Scientist: The target is an ester cyclase from Mucilaginibacter: MNNTNKDFIIRWFTEVWNNSNPAVMDEMLHPDVKVHGVGETFTGSHLFKDFYDDFRKVYSNLKFDIEKMISEGDEIAALVNVFGIHTATGKEVHFSGVTIAKIEDGVLTSGWNYFDFLGLSKQVGNLEPEQLRK

The starting antibody Fv, numbered sequentially along each chain, is: VH: DVQLQESGPSLVKPSQTLSLTCSVTGDSISSHFWSWIRKFPGNRLEYMGYVAYNGKTYYNPSLKSRISITRDTSKNQYYLDLNSVTTEDTATYYCANDNRGYWGQGTLVTVSA VL: DIVLTQSPATLSVTPGNSVSLSCRASQSVGRALHWYQQKSHESPRLLIKYASELMSGIPSRFSGSGSGTDFTLSINSVETEDFGMYFCQQHESLLTTFGGGTKLEIK

In silico complex, binder last:
């Protein structure tokens, strides 16, 4: 069901990130979803909602653009471009990365996120590295 | 349950520094974002800034030359310093984790000669 | 800065009736629009996050709707405990901002 996986990930970025609509997470995330690559690995849709709120304090005016999608079985990989404003510095940022999602019975059960945070660090100016590495 | 409580002087003279403390219980200030927000007479709310889990700060541009938000993780407290105050800084000051809906009770600070 | 314009400034209502409060943003905030209640001598109380997500412990007579620039807080069958100030807040842009408030008062 390649189109179903693609529709899922498009809806995910469109609603959750581009329309600031985390309410769809109740429908789209398994309660015990496992999330990698956004800091320490965690389990639970509740913890992802906390991450989401904090991430939006770090970056404002977020827009995610899906560049490419590859689906196989119950997994989909999406190459995304992220645009926004770094809140603390006011600087516009653009960085890219990959999200891999495992979708079982219509819900996301695992996500892997690998984004270019080093490139992002350079864009927000010559901030002290320790301010960015926490 | 997370609790936030403001403390500090209720009266400050013009040109002095307004200094407030927020004491947090029920959660660590080494997690999430911890804000200062004030309400002026006439019910206008203004976001002043935050200190984050990693010590990074954000300040409202209108205040950036006068504001400092710091923390002491060992005491689980964070602080507001607002320099060179005028009577226009008279307001009720709140500490908050506004993402999660936790607010202190607020403290009225009057700036008067 | 994103300006939030709340209307009406004051809304008088008889308990038992329903009301709607408006918040209009100067530019799109998606659904990153939150509603607070503040009664006299109390701190703000978060009612609704992200336009329509009712916070735990908030009565179901409260609801929110909208996306983009136009948002509504609805209170079905207003109770006497509901009187007070209502503020909207956006958290989409660099600087989070608040609306000027709507005072809900007894008619």
């Amino acid at each position: 069901m390649n189109n179903t996986n693609k529709d899922f990930i498009i809806r995910w970025f469109t609603e959750v990130w581009n329309n600031s609509n985390p309410a769809v997470m109740d429908e789209m995330l398994h309660p015990d979803v496992k999330v990698h690559g956004v800091g320490e690995t965690f389990t639970g849709s509740h913890l992802f909602k906390d991450f989401y709120d904090d991430f939006r304090k770090v970056y404002s005016n977020l827009k995610f653009d899906i560049e490419k999608m590859i689906s196989e079985g119950d997994e989909i990989a999406a190459l995304v471009n992220v645009f926004g404003i770094h809140t603390a510095t006011g600087k516009e940022v653009h960085f890219s990365g990959v999200t891999i999602a495992k979708i079982e019975d219509g819900v996301l059960t695992s996500g892997w996120n690998y984004f270019d945070f080093l490139g992002l660090s350079k864009q927000v100016g010559n901030l002290e590295p320790e301010q960015l590495r926490k | 349950d997370v609790q936030l409580q403001e403390s500090g002087p209720s009266l400050v003279k013009p040109s002095q520094t307004l200094s407030l403390t927020c004491s947090v219980t029920g959660d660590s200030i080494s997690s999430h974002f911890w804000s200062w927000i004030r309400k002026f007479p006439g019910n206008r709310l203004e976001y002043m800034g935050y200190v984050a889990y990693n010590g990074k700060t954000y300040y409202n541009p209108s205040l950036k030359s006068r504001i400092s938000i710091t923390r002491d993780t060992s005491k689980n407290q964070y602080y507001l310093d607002l320099n060179s105050v005028t009577t226009e800084d008279t307001a009720t000051y709140y500490c908050a984790n506004d993402n999660r809906g936790y607010w202190g009770q607020g403290t009225l600070v009057t700036v008067s000669a | 800065d994103i300006v939030l314009t709340q209307s009406p400034a004051t809304l008088s209502v008889t308990p038992g009736n329903s009301v709607s409060l408006s918040c209009r943003a100067s530019q799109s905030v998606g659904r990153a629009l939150h509603w607070y209640q503040q009664k006299s001598h109390e701190s703000p109380r978060l009612l609704i996050k992200y336009a329509s997500e009712l916070m735990s412990g908030i009565p179901s007579r409260f609801s929110g709707s909208g996306s983009g620039t136009d948002f509504t807080l609805s209170i079905n069958s207003v109770e006497t405990e509901d009187f007070g100030m209502y503020f909207c807040q956006q958290h989409e842009s660099l600087l989070t901002t608040f609306g000027g408030g709507t005072k809900l008062e007894i008619k």

All structures and outcomes here are predictions, so experiments might disagree.

What happens with heavy-chain D98Y and N99Q plus light-chain L94Y?

Colleague: Asp98 forms a salt bridge with target Lys57, Asn99 hydrogen-bonds to the target's Asp53 backbone, and Leu94 rests against target Thr87 and Gly90. The design ranks far lower, with no reliable pose. Removing the charge partner of Lys57 is a plausible cause, though no substitution is isolated.

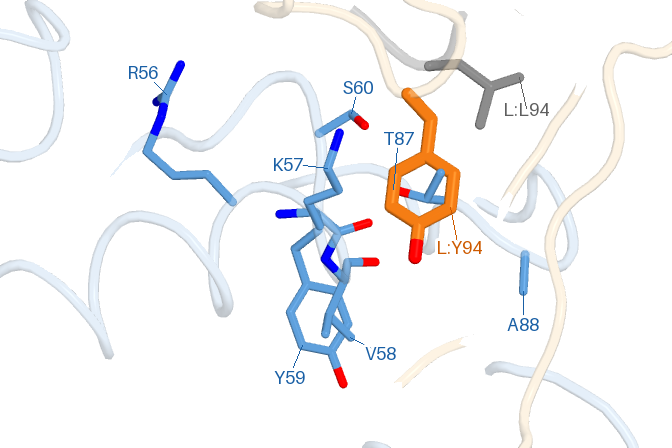
Light-chain L94Y is overlaid on the earlier pose near target Ser60 and Thr87, with the old side chain gray, the new orange and the target blue. Throughout, dashed lines are the polar contacts of just the one model drawn; the text goes by what most predictions agree on, which may be fewer bonds.

Scientist: What about heavy-chain Y50Q with light-chain G30L and K49N?

Colleague: Tyr50 lies against target Lys57 and bonds to its backbone, Gly30 grazes target Asn19, and Lys49 pairs with target Asp53. This ranks far lower and cannot be placed confidently. Losing the aromatic ring or the salt bridge could each matter.

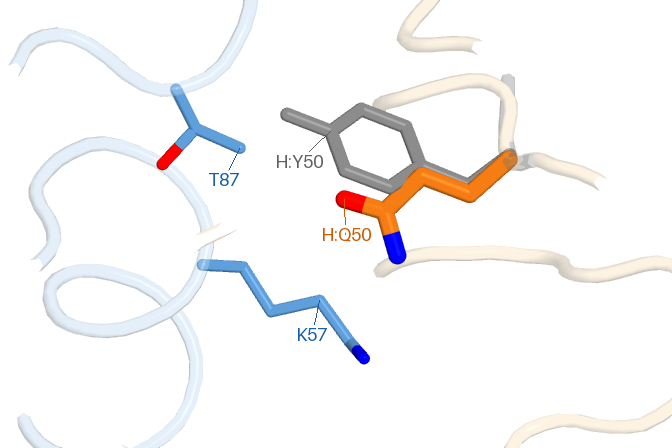
Heavy-chain Y50Q is overlaid on the earlier pose beside target Lys57 and Thr87.

Scientist: And heavy-chain F33Y with light-chain E53Q and L94R?

Colleague: Phe33 nestles against target Asp54, Lys57 and Val58, Glu53 bonds to the target's Ala23 backbone, and Leu94 meets target Thr87. The result ranks far lower, its pose uncertain. Perhaps the added hydroxyl or arginine charge suits these packing sites poorly.

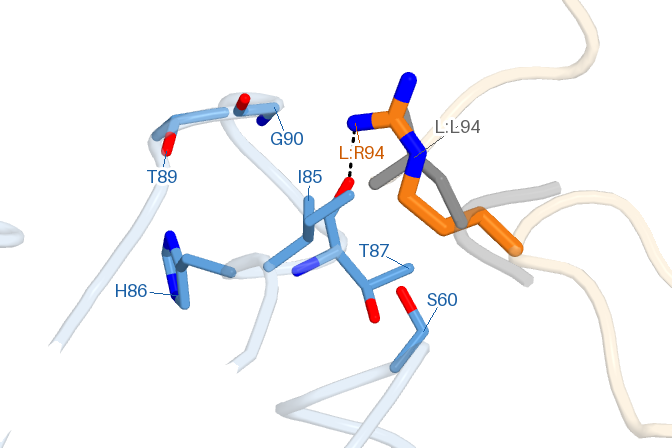
Light-chain L94R appears near target Thr87 and Gly90.

Scientist: Suppose heavy-chain Y50N accompanies light-chain E92Y?

Colleague: Tyr50 contacts target Lys57, while Glu92 hydrogen-bonds to target Ser20 and pairs with target Arg56. That ranks far lower, without a dependable pose. Asparagine probably cannot replace the ring's packing, and the new tyrosine lacks glutamate's charge.

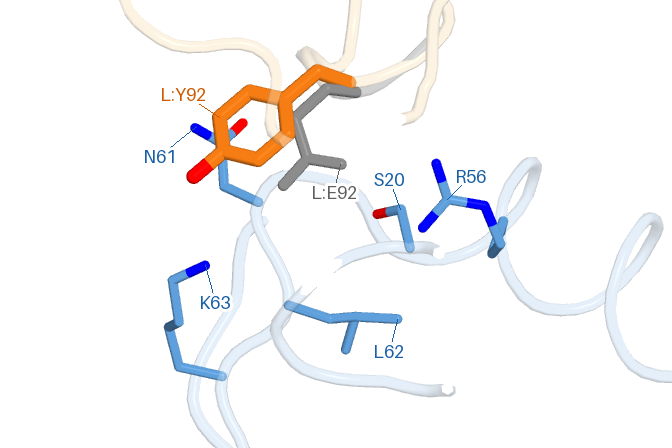
Light-chain E92Y is overlaid on the earlier pose near target Ser20 and Arg56.

Scientist: How do heavy-chain Y50K and D98E fare?

Colleague: Both original residues hold target Lys57. The design ranks far lower, and its placement is unclear. A new lysine might repel Lys57, while the longer glutamate might misalign the salt bridge.

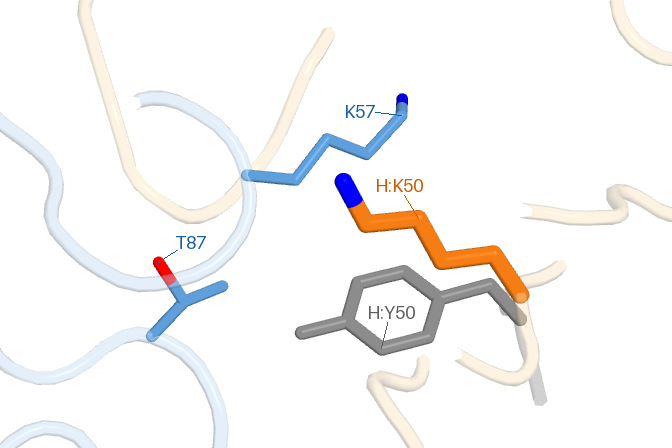
Heavy-chain Y50K is overlaid on the earlier pose beside target Lys57 and Thr87.

Scientist: And heavy-chain T57P with N99K?

Colleague: Thr57 only brushes target Ala88, whereas Asn99 sits against target Asp53 and Lys57. This pair ranks far lower, with no trustworthy pose. Proline could distort its loop, or lysine could crowd the like-charged Lys57.

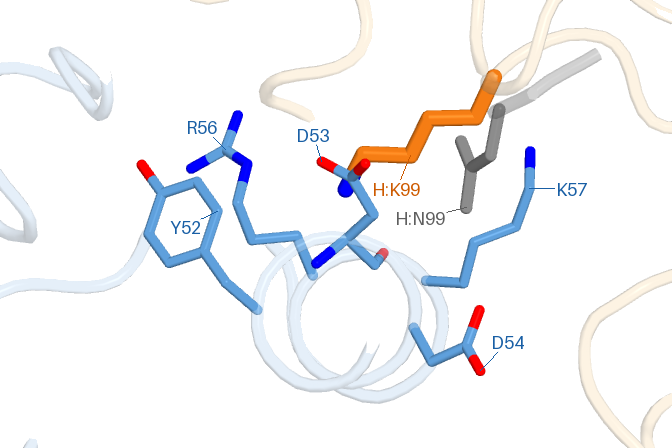
Heavy-chain N99K is overlaid on the earlier pose near target Asp53 and Lys57.

Scientist: What of heavy-chain Y53T with light-chain V29L and Y50M?

Colleague: Tyr53 touches target Lys134, and Val29 skims target Ser20. Light-chain Tyr50 lies against target Pro22 and Tyr52 and hydrogen-bonds to target Asp53. The combination ranks far lower, with its pose unresolved. Methionine offers neither ring nor hydroxyl, which may contribute.

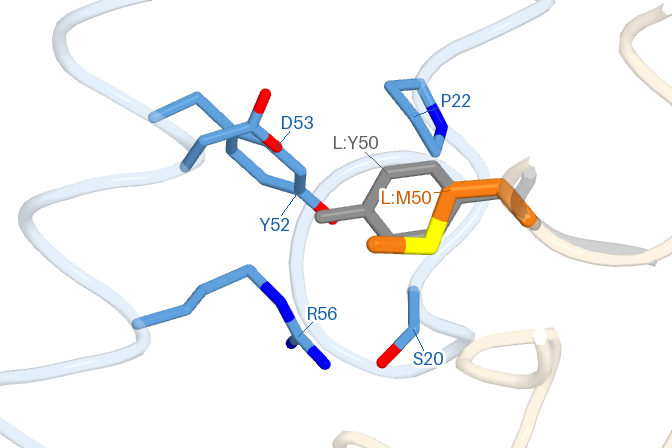
Light-chain Y50M is overlaid on the earlier pose near target Pro22, Tyr52 and Asp53.

Scientist: What about heavy-chain K56L with light-chain L94I?

Colleague: Lys56 hardly reaches target Leu127 and Gln131, and Leu94 meets target Thr87 and Gly90. This ranks higher and becomes the template. Leu56 now rests on target Ala88 and Ile94 keeps Thr87, although light-chain Glu53 approaches the like-charged target Asp26. The new nonpolar contact may help, but neither substitution is tested alone.

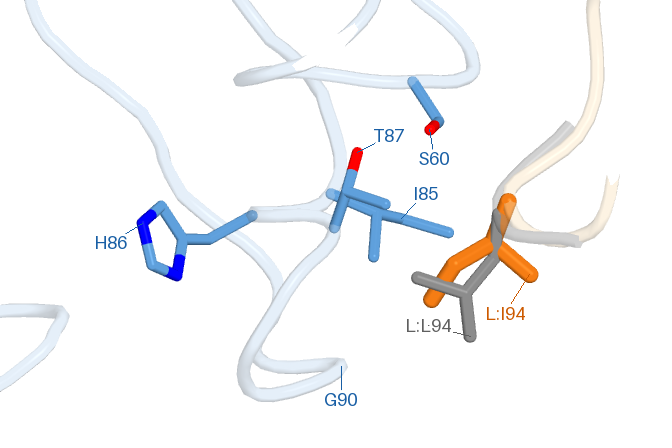
Light-chain L94I appears near target Ser60, Thr87 and Gly90.

Scientist: How about light-chain Y50H, H91Y and S93H?

Colleague: Tyr50 bonds to target Asp53 and Arg56, His91 contacts target Arg56 and Lys57, and Ser93 grazes target Ser60 and Asn61. The design ranks far lower than the new template and lacks a reliable pose. Histidine may not reach Tyr50's partners, and the other, enlarged side chains may crowd the interface.

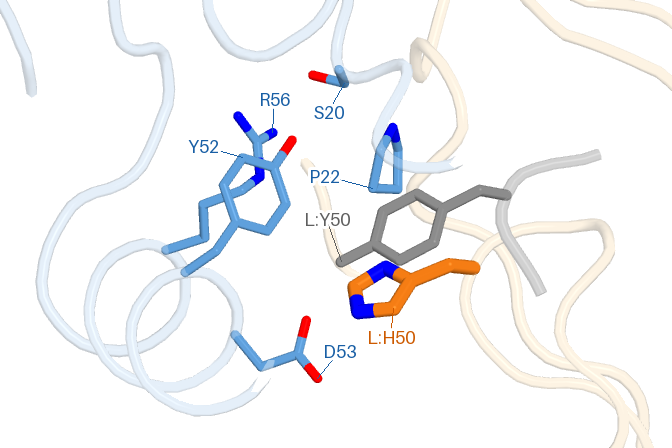
Light-chain Y50H is shown with target Pro22, Asp53 and Arg56.

Scientist: And heavy-chain F33L with light-chain V29I and I94V?

Colleague: Phe33 covers target Asp54, Lys57 and Val58, Val29 brushes target Ser20, and Ile94 touches target Thr87. This one ranks lower. Leu33 loses Val58, Ile29 makes no steady contact, and Val94 retains Thr87. The pose shifts, pairing heavy-chain Arg71 with target Glu128 but costing heavy-chain Tyr50 its packing against Lys57. Phenylalanine's ring may help seat the antibody.

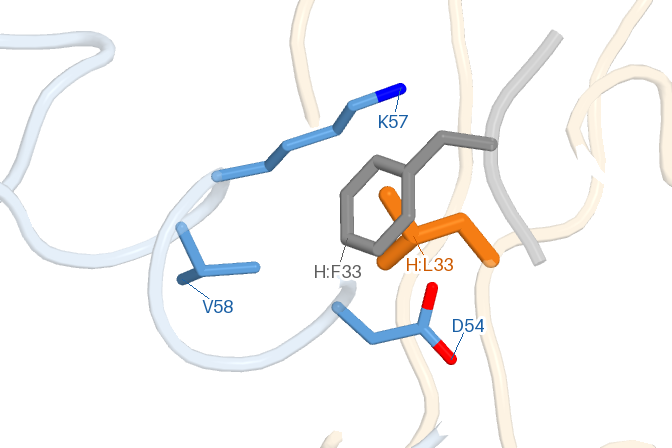
Heavy-chain F33L appears beside target Asp54, Lys57 and Val58.

Scientist: What do heavy-chain H32N and F33Y with light-chain E53Y do?

Colleague: His32 hydrogen-bonds to target Asp54, Phe33 leans on the same helix, and Glu53 touches target Ala23 near Asp26. They rank far lower, with placement uncertain. Both designs containing F33Y fare badly, which casts suspicion on the hydroxyl without isolating it.

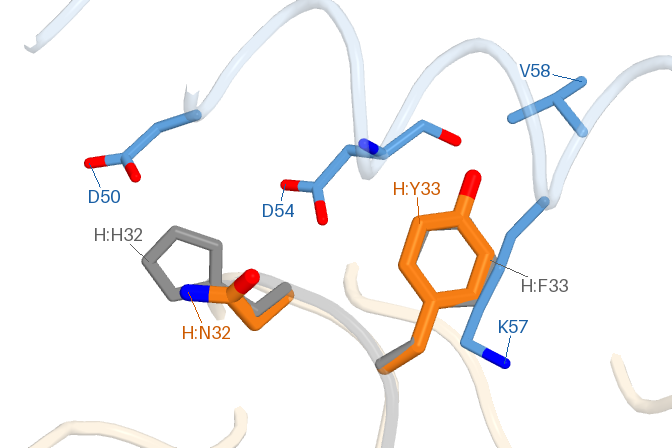
Heavy-chain F33Y and H32N are overlaid on the earlier pose near target Asp54, Lys57 and Val58.

Scientist: And light-chain A32R with E53A?

Colleague: Ala32 lightly touches target Ser20 and Arg56, and Glu53 meets target Ala23. The ranking is far lower, and no convincing pose emerges. Arginine beside Arg56 could bring charge repulsion.

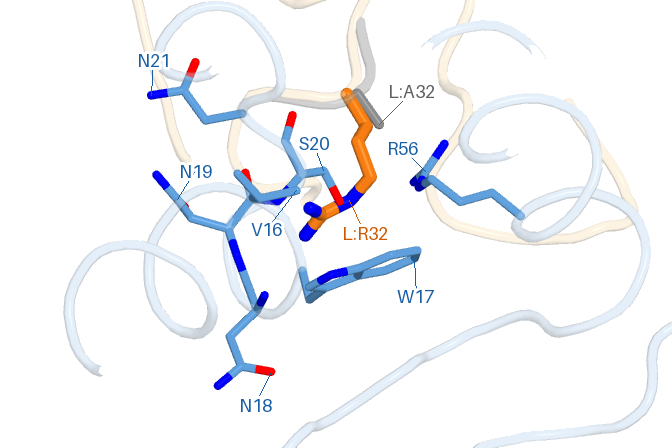
Light-chain A32R is overlaid on the earlier pose near target Ser20 and Arg56.

Scientist: What about heavy-chain H32G with light-chain A32K?

Colleague: His32 bonds to target Asp54, and Ala32 sits near target Ser20 and Arg56. This too ranks far lower, without a settled pose. Positive charge near Arg56 is again a suspect, though the glycine's effect is not separated.

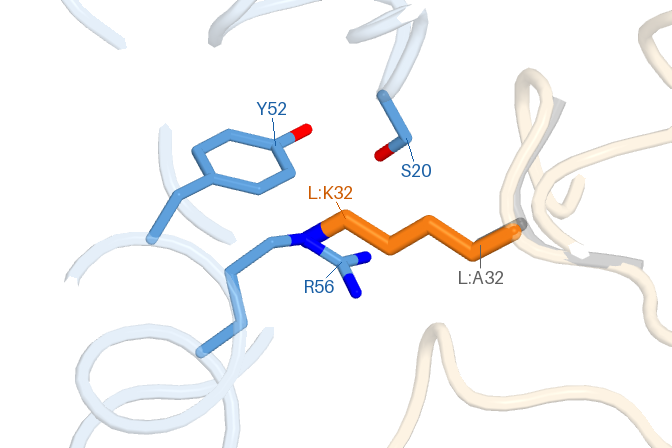
Light-chain A32K is overlaid on the earlier pose near target Ser20, Tyr52 and Arg56.

Scientist: And light-chain R31S alone?

Colleague: Arg31 makes a backbone bond with target Asn19, and both touches and hydrogen-bonds to target Asn21. The design ranks far lower. Ser31 keeps those contacts except the Asn21 hydrogen bond, and heavy-chain Tyr50 loses its packing against target Lys57. These losses may explain the drop on this template.

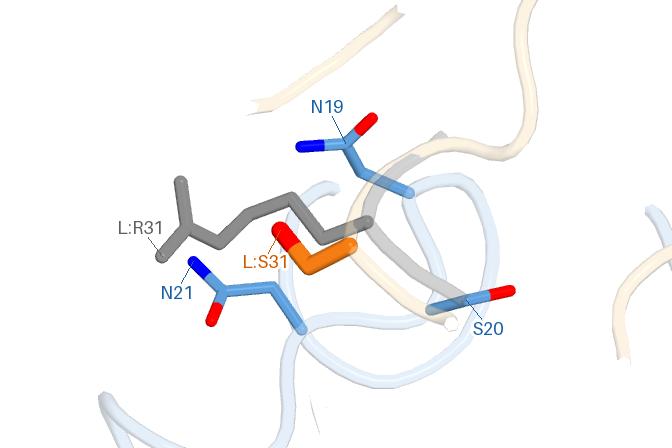
Light-chain R31S is shown with target Asn19, Ser20 and Asn21.

Scientist: And light-chain H91N alone?

Colleague: His91 has a backbone hydrogen bond with target Arg56 and rests against target Lys57. This ranks far higher and becomes the template. Asn91 keeps the backbone bond and gains a hydrogen bond to Arg56, while light-chain Glu53 no longer sits close to target Asp26. The compact amide probably suits arginine, a good hydrogen-bond donor.

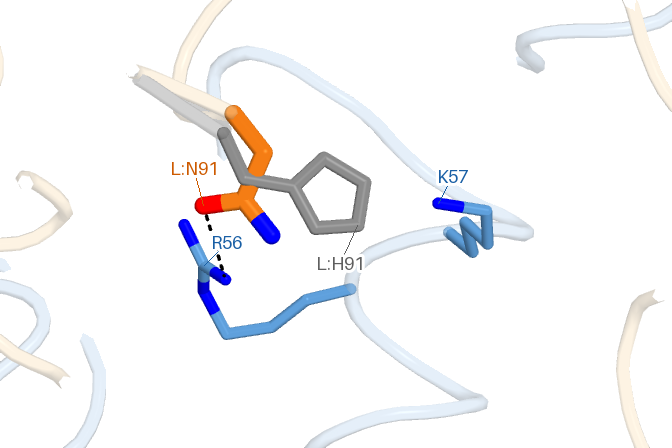
Light-chain H91N appears beside target Arg56 and Lys57.

Scientist: What happens with heavy-chain H32G plus light-chain R31S and A32L?

Colleague: His32 bonds to target Asp54, Arg31 holds target Asn19 and Asn21, and Ala32 skims target Ser20 and Arg56. The design ranks higher, so all three enter the template. Leu32 fits against target Ser20, Pro22 and Arg56. Ser31 now bonds to target Asn21 and the backbones of Ser20 and Ala23. Gly32 scarcely reaches Asp54, but heavy-chain Asn99 bonds to it instead, and heavy-chain Arg100 meets target Asp50. Leucine plausibly fills space without adding charge. Since R31S alone ranks far lower on the earlier template, its effect seems to depend on its neighbours.

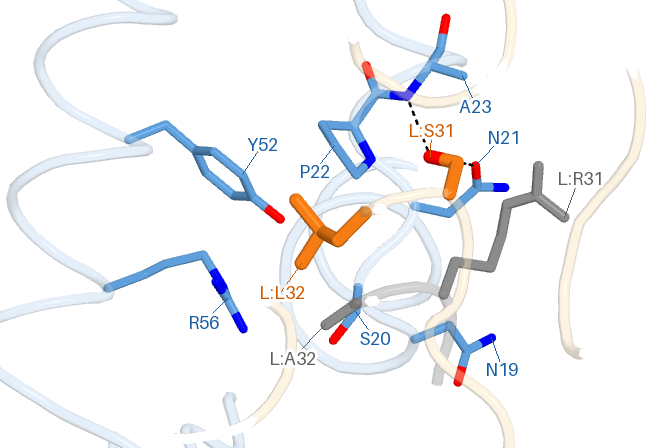
Light-chain R31S and A32L are shown with target Ser20, Asn21, Pro22, Ala23 and Arg56.

Scientist: How do heavy-chain Y53R and light-chain G30Y fare?

Colleague: Tyr53 grazes target Val58, and Gly30 brushes target Asn19 and Ser20. Together the substitutions rank far lower. Arg53 reaches target Lys134 and Tyr30 covers Asn19 and Ser20, but heavy-chain Leu56 leaves target Ala88, and light-chain Ser31 loses its Ser20 backbone bond and its packing on target Asn21. The new contacts may displace more useful ones.

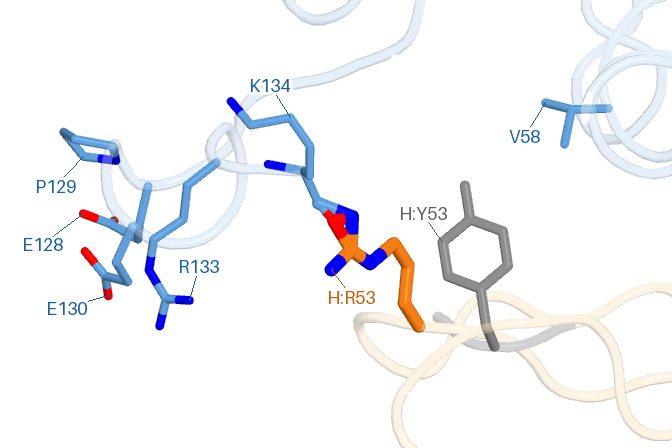
Heavy-chain Y53R appears near target Val58 and Lys134.

Scientist: Which design ranks highest overall?

Colleague: The one carrying heavy-chain H32G and K56L with light-chain R31S, A32L, H91N and L94I. It ranks far higher than the start, with a confidently predicted interface: VH: DVQLQESGPSLVKPSQTLSLTCSVTGDSISSGFWSWIRKFPGNRLEYMGYVAYNGLTYYNPSLKSRISITRDTSKNQYYLDLNSVTTEDTATYYCANDNRGYWGQGTLVTVSA VL: DIVLTQSPATLSVTPGNSVSLSCRASQSVGSLLHWYQQKSHESPRLLIKYASELMSGIPSRFSGSGSGTDFTLSINSVETEDFGMYFCQQNESILTTFGGGTKLEIK

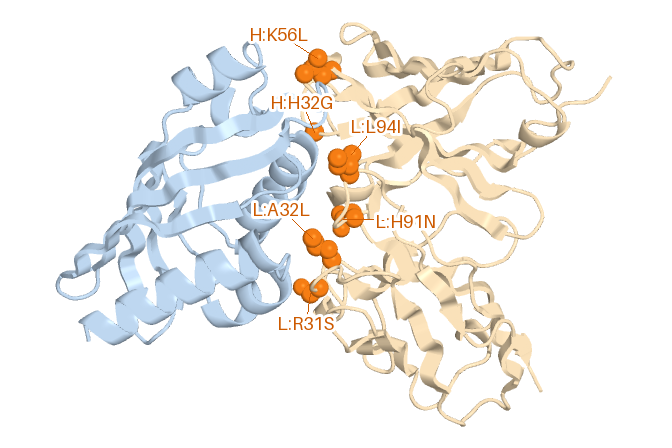
The final complex shows the target in pale blue and the binder in pale orange, with substituted side chains as orange spheres.

Scientist: What does this target want from a binder?

Colleague: The predictions favor matching the charges along the target helix from Lys49 to Val58. Heavy-chain Asp98 pairs with target Lys57, heavy-chain Arg100 with target Asp50 and Asp54, and light-chain Lys49 with target Asp53. Aromatic rings at heavy-chain Phe33 and Tyr50 and light-chain Tyr50 supply packing, while heavy-chain Asn99 and light-chain Asn91 and Glu92 supply hydrogen bonds. H91N is the only gain traced to a single substitution.

Around that core, they favor small, polar light-chain Ser31 together with nonpolar Leu32 against target Ser20 to Ala23, and aliphatic side chains at heavy-chain 56 and light-chain 94. They disfavor disturbing the partners of target Lys57, placing positive charge at light-chain 32 and adding bulk at light-chain 30, although those cautions come from combined substitutions.